User: The target is peptide methionine sulfoxide reductase from Rhodobacterales: MGHFTGRAGGKRYGVVRQAFAGGRAEKLVAEELGGADYVSLNLYRLGSGARLKPCEMPEEKVMRFVLELVPE
The starting binder is a nanobody: EVQLVESGGGLVQAGGSLRLFCAASGFTISTYGVAWLRQAPGKRREWVAMIYNDGQTSYADSVKDRFTISRDNAKNTVSLQMNSLKPEDTAIYFCAARSDLFRFNYPELSHWGQGTQVTVSS

A model of the two together, with the target as the first chain:
């Protein structure tokens, strides 16, 4: 449902998105295909924009991933 | 027709300052989240700073308290003031803008500049 594959930083990821809070928020989890990398974050809808919160990992990692991700 | 163009890079001594600019054309930058990223030779690109469309900012730990991201809506630009520069800040700096973070799996909603070189000598 919220599944797709994508590339970021030369690695392929399986990406799962799950909505909550009536669609005002989503949890995103990405796992490297054939590797060990892992990205997890919440997205919260705030008016005309969004706010990103990492899940137990550096904000730098999550921001780079979100900005570089290209779906396949 | 939509473009982001970085400028303001150059050579500076350690401890010095530079101000980078990210100029938008073909769209209104204030409705976008805008980030700065950088890439040093032989390293992967890293995120530096973000200004959200509501004006809130966040920074990577390595640049916190030294760099300031800001937006000038009248000039349709975002800038990065870089103070107390270190040789480790040497990189090509890129700006990127995205109108909807919830739709980041739609790459056409993201715009990237070409980059501007910053070199910090000791």
């Amino acid at each position: 449902m919220g599944h797709f594959t994508g590339r970021a930083g030369g690695k392929r990821y399986g990406v799962v998105r799950q909505a909550f809070a009536g669609g005002r928020a989503e949890k995103l989890v990405a796992e490297e295909l054939g590797g060990a990398d892992y990205v997890s974050l919440n997205l919260y809808r705030l008016g005309s924009g969004a706010r990103l919160k990492p899940c137990e990992m550096p904000e730098e990692k999550v921001m780079r991933f979100v900005l570089e991700l290209v779906p396949e | 027709e939509v473009q982001l163009v970085e400028s303001g890079g150059g050579l500076v001594q350690a401890g010095g300052s530079l101000r980078l600019f990210c100029a938008a054309s073909g769209f209104t930058i204030s409705t976008y989240g805008v980030a700065w990223l950088r890439q040093a030779p032989g390293k992967r690109r890293e995120w530096v700073a973000m200004i959200y469309n509501d004006g809130q900012t966040s920074y990577a730990d390595s640049v916190k308290d030294r760099f300031t991201i800001s937006r000038d809506n009248a000039k349709n630009t975002v800038s990065l003031q870089m103070n107390s520069l270190k040789p480790e800040d040497t990189a090509i700096y890129f700006c990127a803008a995205r109108s909807d973070l919830f739709r980041f799996n739609y790459p056409e909603l993201s715009h990237w500049g070409q980059g501007t070189q910053v070199t910090v000598s000791s």
Where do they meet?

Advisor: The binder's framework lies against a helical stretch of the target that includes Glu59, Met63 and Leu67. CDR2 meets target Ala50 and Arg51, while CDR3 reaches a largely hydrophobic surface around target Leu43, Val66 and Leu69. Numbering is sequential along each chain, with no antibody scheme. All structures and outcomes here are computed predictions, not laboratory measurements.

User: Binder Tyr52, in CDR2, rests against target Ala50 and Arg51. Describe the change in predicted affinity resulting from Y52E.

Advisor: Predicted affinity falls, so the starting design remains the template. The glutamate cannot be placed reliably, but losing the ring's broad packing surface is a plausible cause.

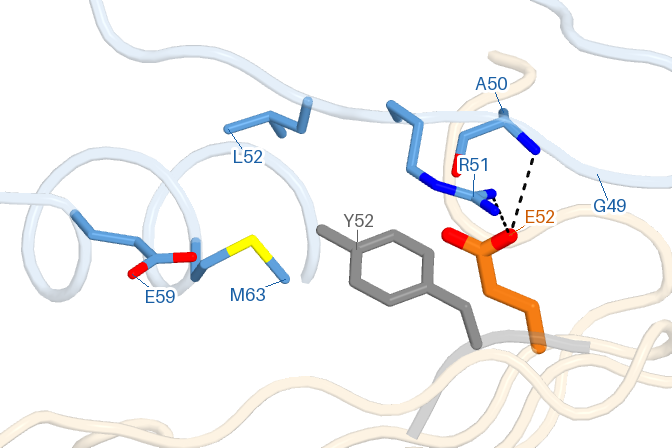
Y52E, with the old side chain gray, the new one orange, and target residues including Ala50 and Arg51 blue. Throughout, dashed lines are the polar contacts of just the one model drawn; a bond that most other predictions lack is treated as absent in the text.

User: Binder Asp54, also in CDR2, forms a salt bridge with target Arg51. Can you tell me whether D54P improves or worsens binding?

Advisor: It is predicted to worsen it. The pose is uncertain, but proline removes the negative charge and restricts the backbone, and either could hurt.

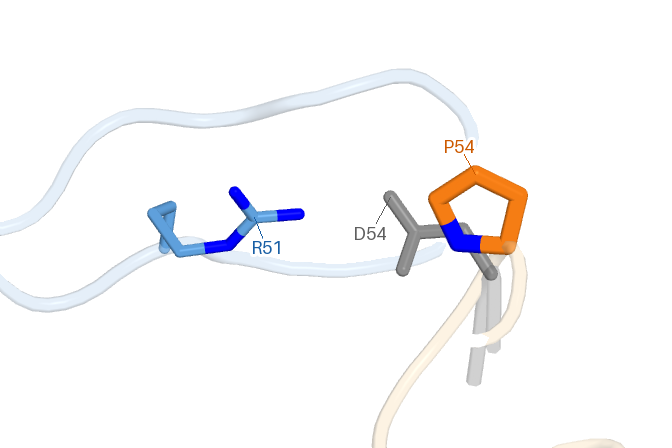
D54P laid onto the earlier design's pose, beside target Arg51.

User: In CDR3, binder Phe104 contacts target Leu28, Leu43, Val66 and Leu69. Would F104L be a step backward?

Advisor: No, a large predicted step forward, and this design becomes the template. Leucine keeps only the contacts with target Val66 and Leu69, so contacts alone do not explain the gain. A smaller, branched side chain may fit this hydrophobic patch more comfortably.

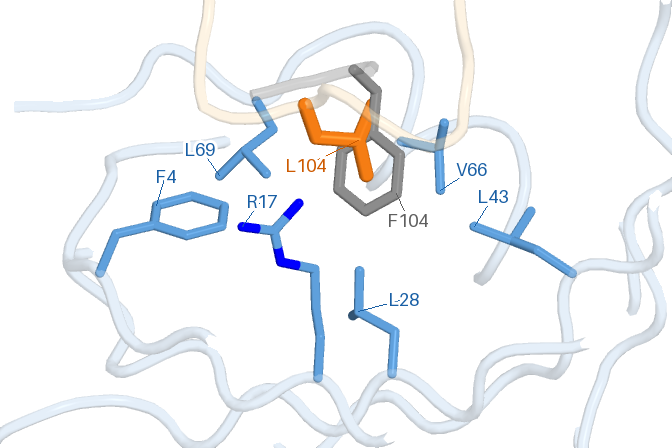
F104L among target Leu28, Leu43, Val66 and Leu69.

User: On this template, binder Tyr52 still lies against target Ala50 and Arg51. What is the expected outcome of Y52E here?

Advisor: Probably much diminished binding. Again, no dependable pose emerges. Glutamate could in principle pair with target Arg51, but charge apparently cannot substitute for the ring.

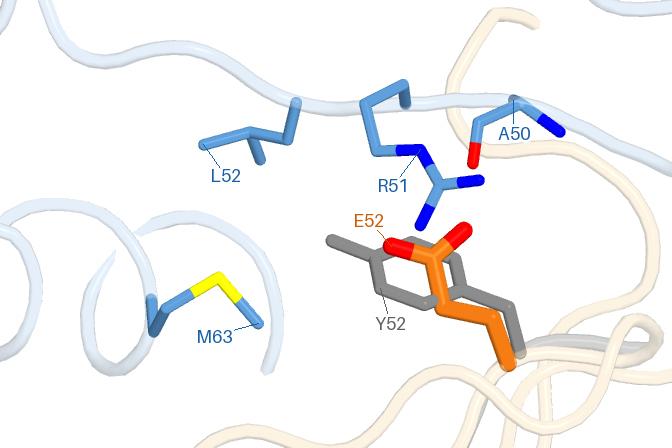
Y52E near target Ala50, Arg51, Leu52 and Met63.

User: Binder Asn105, in CDR3, touches target Phe4 and hydrogen-bonds to target Arg17. Classify N105G as affinity-enhancing, affinity-reducing or neutral.

Advisor: Affinity-reducing, by prediction. Glycine only grazes target Phe4, Arg17 and Pro71. Removing the side chain probably costs useful contact and may loosen the loop.

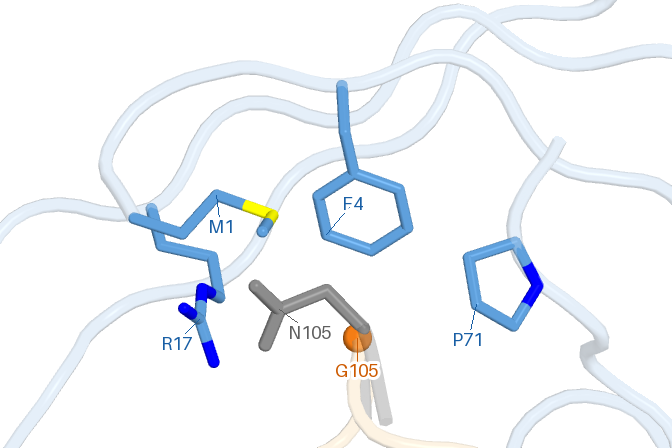
N105G with target Met1, Phe4, Arg17 and Pro71.

User: Binder Leu104 sits against target Val66 and Leu69. How does predicted affinity change with L104Y?

Advisor: It falls, and leucine stays. The tyrosine makes a backbone hydrogen bond to target Arg17 but lacks leucine's packing. Other contacts shift: binder Leu109 picks up target Val70, for example, while binder Leu101 loses target Ala50. With phenylalanine also trailing leucine, this position seems ill suited to aromatic bulk.

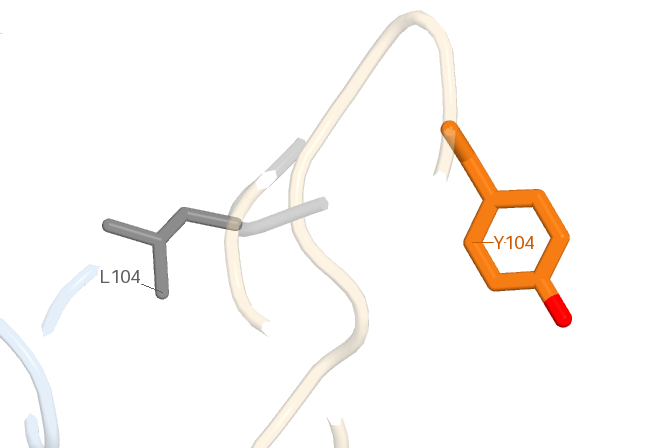
L104Y with the old binder laid onto the new pose and no target residue close enough to draw.

User: Binder Gly33, in CDR1, has no steady contact with the target. Does G33Y improve or worsen binding?

Advisor: It improves predicted binding, and the mutation joins F104L in the template. Tyrosine settles against target Ala50 and hydrogen-bonds to its backbone, while binder Met50 gains contact with target Leu67. The ring likely fills unused space and brings a polar group within reach of the target's strand.

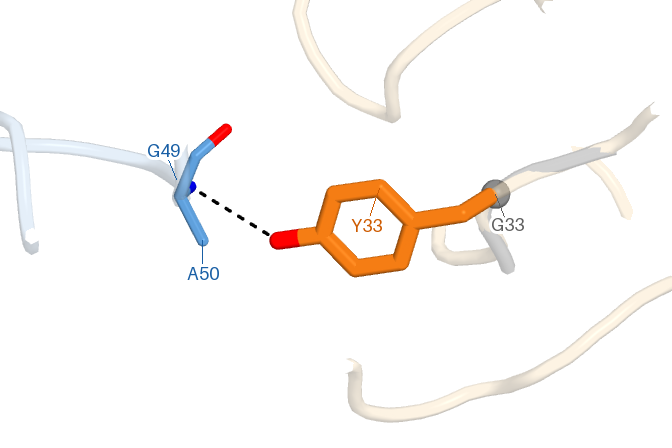
G33Y beside target Gly49 and Ala50.

User: Binder Asn105 now contacts just target Phe4. Would N105G be a step backward on this template?

Advisor: Yes, predicted binding worsens sharply. Glycine hardly reaches target Phe4 and Pro71. This time there is no hydrogen bond to target Arg17 to lose, which points to packing or loop stiffness as asparagine's contribution.

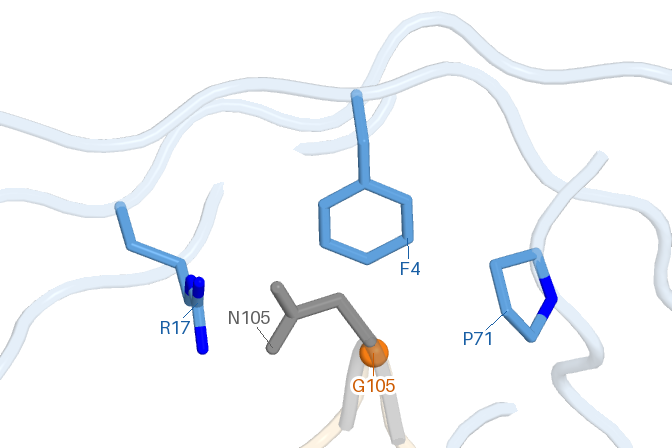
N105G near target Phe4, Arg17 and Pro71.

User: Binder Tyr59, in CDR2, only brushes target Glu59. What is the expected outcome of Y59L?

Advisor: Probably unchanged binding, so the template keeps tyrosine. Leucine makes equally marginal contact with target Glu59, suggesting that neither side chain contributes much to the interface.

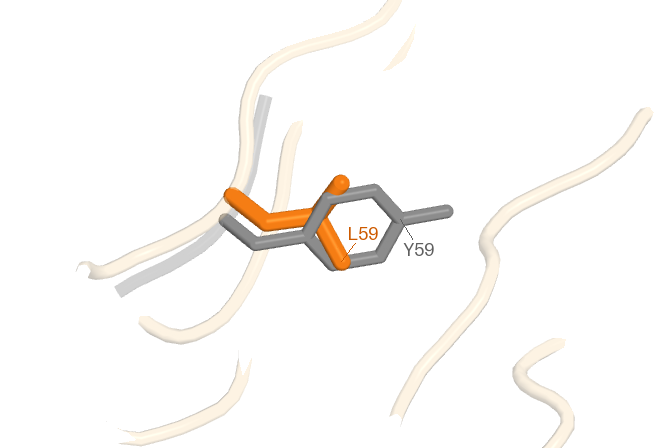
Y59L, with no target residue near enough to be shown.

User: Return to binder Asn105 and its contact with target Phe4. How would you classify N105L?

Advisor: Neutral in the prediction, and it is not carried forward. Leucine touches target Met1 as well as Phe4, but binder Leu101 loses target Leu43 and binder Leu104 loses target Val66. These changes may cancel. Set beside glycine, this suggests that having a side chain here matters more than its polarity.

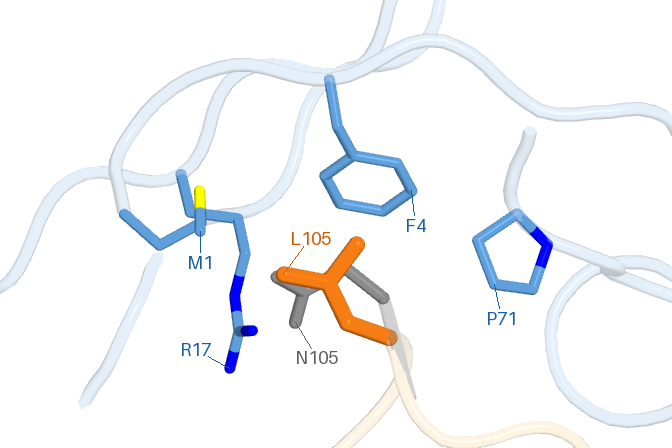
N105L with target Met1, Phe4, Arg17 and Pro71.

User: Binder Ala35, in CDR1, leans on target Leu67. Describe the change in predicted affinity from A35G.

Advisor: Predicted affinity holds steady, and alanine stays. Glycine scarcely meets target Leu67, and binder Met50 and Trp112 lose that residue too. Meanwhile, binder Leu37 and Trp47 gain contact with target Arg64, which may compensate.

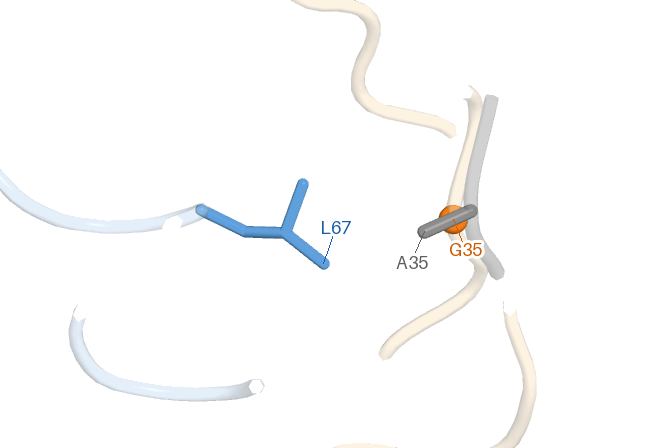
A35G beside target Leu67.

User: Binder Tyr33 covers target Ala50 and hydrogen-bonds to its backbone. Can you tell me whether Y33I improves or worsens binding?

Advisor: It worsens modelled binding. Isoleucine, like glycine, finds no steady contact with the target. Hydrophobicity alone seems insufficient without tyrosine's reach and hydroxyl group.

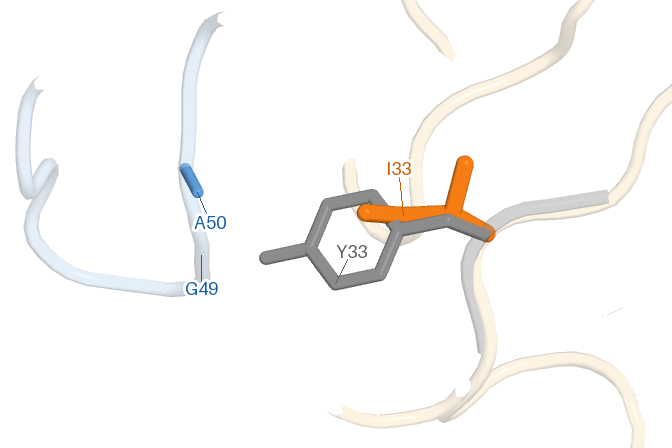
Y33I next to target Gly49 and Ala50.

User: Binder Tyr52 keeps its contacts with target Ala50 and Arg51. Would Y52L be a step backward?

Advisor: Yes, predicted binding worsens greatly. The new leucine contacts the target's own Leu52 instead, and binder Tyr33 loses its hydrogen bond to target Ala50, although binder Asn53 gains one there. The flat ring may help hold both CDR1 and CDR2 in register with this strand.

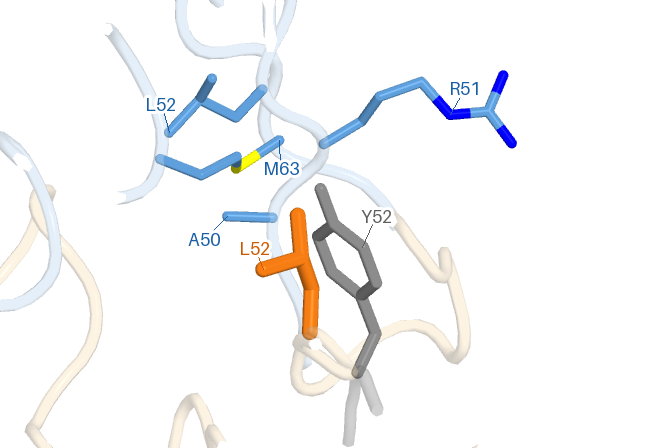
Y52L among target Ala50, Arg51, Leu52 and Met63.

User: What is the expected outcome of Y52R, replacing that same ring against target Ala50 and Arg51?

Advisor: Probably greatly diminished binding. Arginine forms a salt bridge with target Glu59 but brings positive charge close to target Arg51, and binder Gln56 stops packing against that residue. Repulsion may contribute, but acidic, aliphatic and basic replacements all fare badly, so the missing tyrosine ring is the likeliest shared cause.

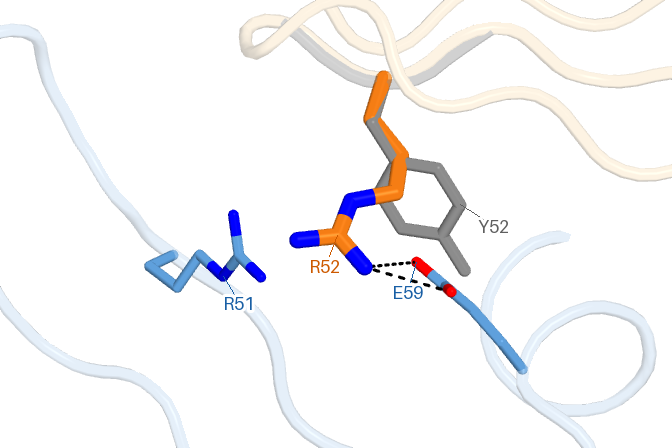
Y52R near target Arg51 and Glu59, with the old binder laid onto the new pose.

User: Binder Arg98, in CDR3, makes only glancing contact with target Val66 in this template. Classify R98F.

Advisor: It is predicted to be strongly affinity-reducing. Phenylalanine reaches target Leu67, but the salt bridge from binder Arg45 to target Glu68 disappears. Binder Leu104 also loses target Leu69, and binder Pro107 loses target Pro71. Arginine at position 98 may support the shape of CDR3 despite its slight direct contact.

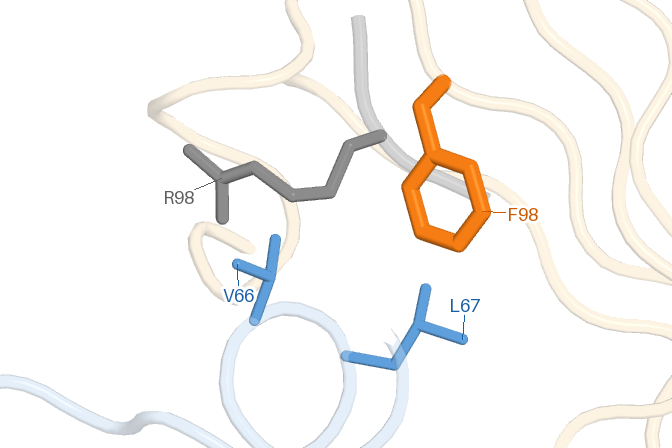
R98F beside target Val66 and Leu67.

User: Binder Gln56, in CDR2, lies against target Arg51 and hydrogen-bonds to it. What happens to predicted affinity with Q56Y?

Advisor: It rises, and this design becomes the template. Tyrosine gives up the hydrogen bond but keeps the packing against target Arg51. Elsewhere, binder Met50 loses target Leu67 and binder Phe102 loses target Tyr44. An aromatic face against arginine's flat, charged end could provide a cation–π interaction that outweighs these losses.

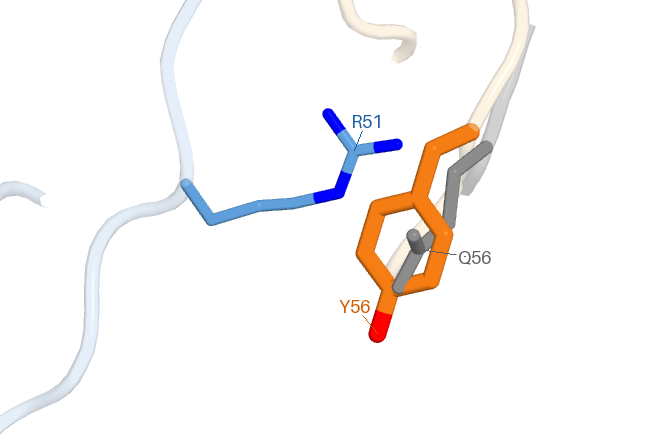
Q56Y next to target Arg51.

User: Which design ranks best overall?

Advisor: G33Y+Q56Y+F104L, which has a confidently modelled interface and is predicted to bind far better than the start. Its sequence is: EVQLVESGGGLVQAGGSLRLFCAASGFTISTYYVAWLRQAPGKRREWVAMIYNDGYTSYADSVKDRFTISRDNAKNTVSLQMNSLKPEDTAIYFCAARSDLFRLNYPELSHWGQGTQVTVSS

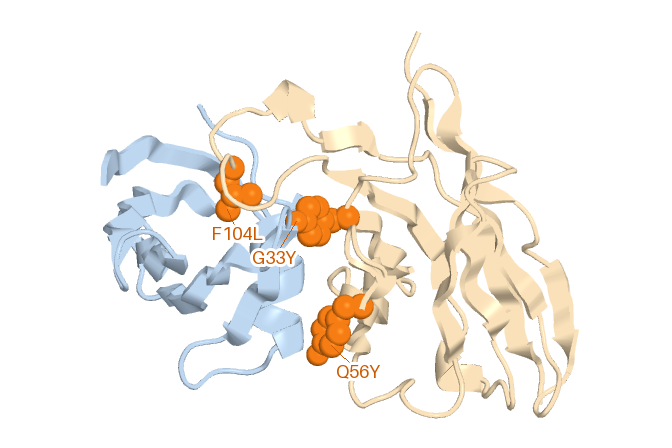
The whole complex, with the target pale blue, the binder pale orange and the side chains of G33Y+Q56Y+F104L as orange spheres.

User: What does this target want from a binder?

Advisor: The predictions favor tyrosines around target Ala50 and Arg51: binder Tyr33 to reach the backbone, Tyr52 to cover both residues and Tyr56 to lie against the arginine, with Asp54 supplying a countercharge. In CDR3, they favor leucine at 104 against target Val66 and Leu69, arginine retained at 98, and a side chain at 105, either asparagine or leucine, that reaches target Phe4.

Binder Leu37, Trp47, Met50 and Trp112 also pack along the target's helical stretch, and binder Leu101 and Phe102 against its strands, though no mutation tests them. Binder positions 35 and 59 tolerate the replacements tried.

The predictions argue against aromatic bulk at binder position 104, phenylalanine at 98, glycine at 105, proline at 54, and giving up the tyrosine at 33 or 52. They favor rings where they can lie against target Ala50 and Arg51, and a compact aliphatic side chain at the patch around target Val66.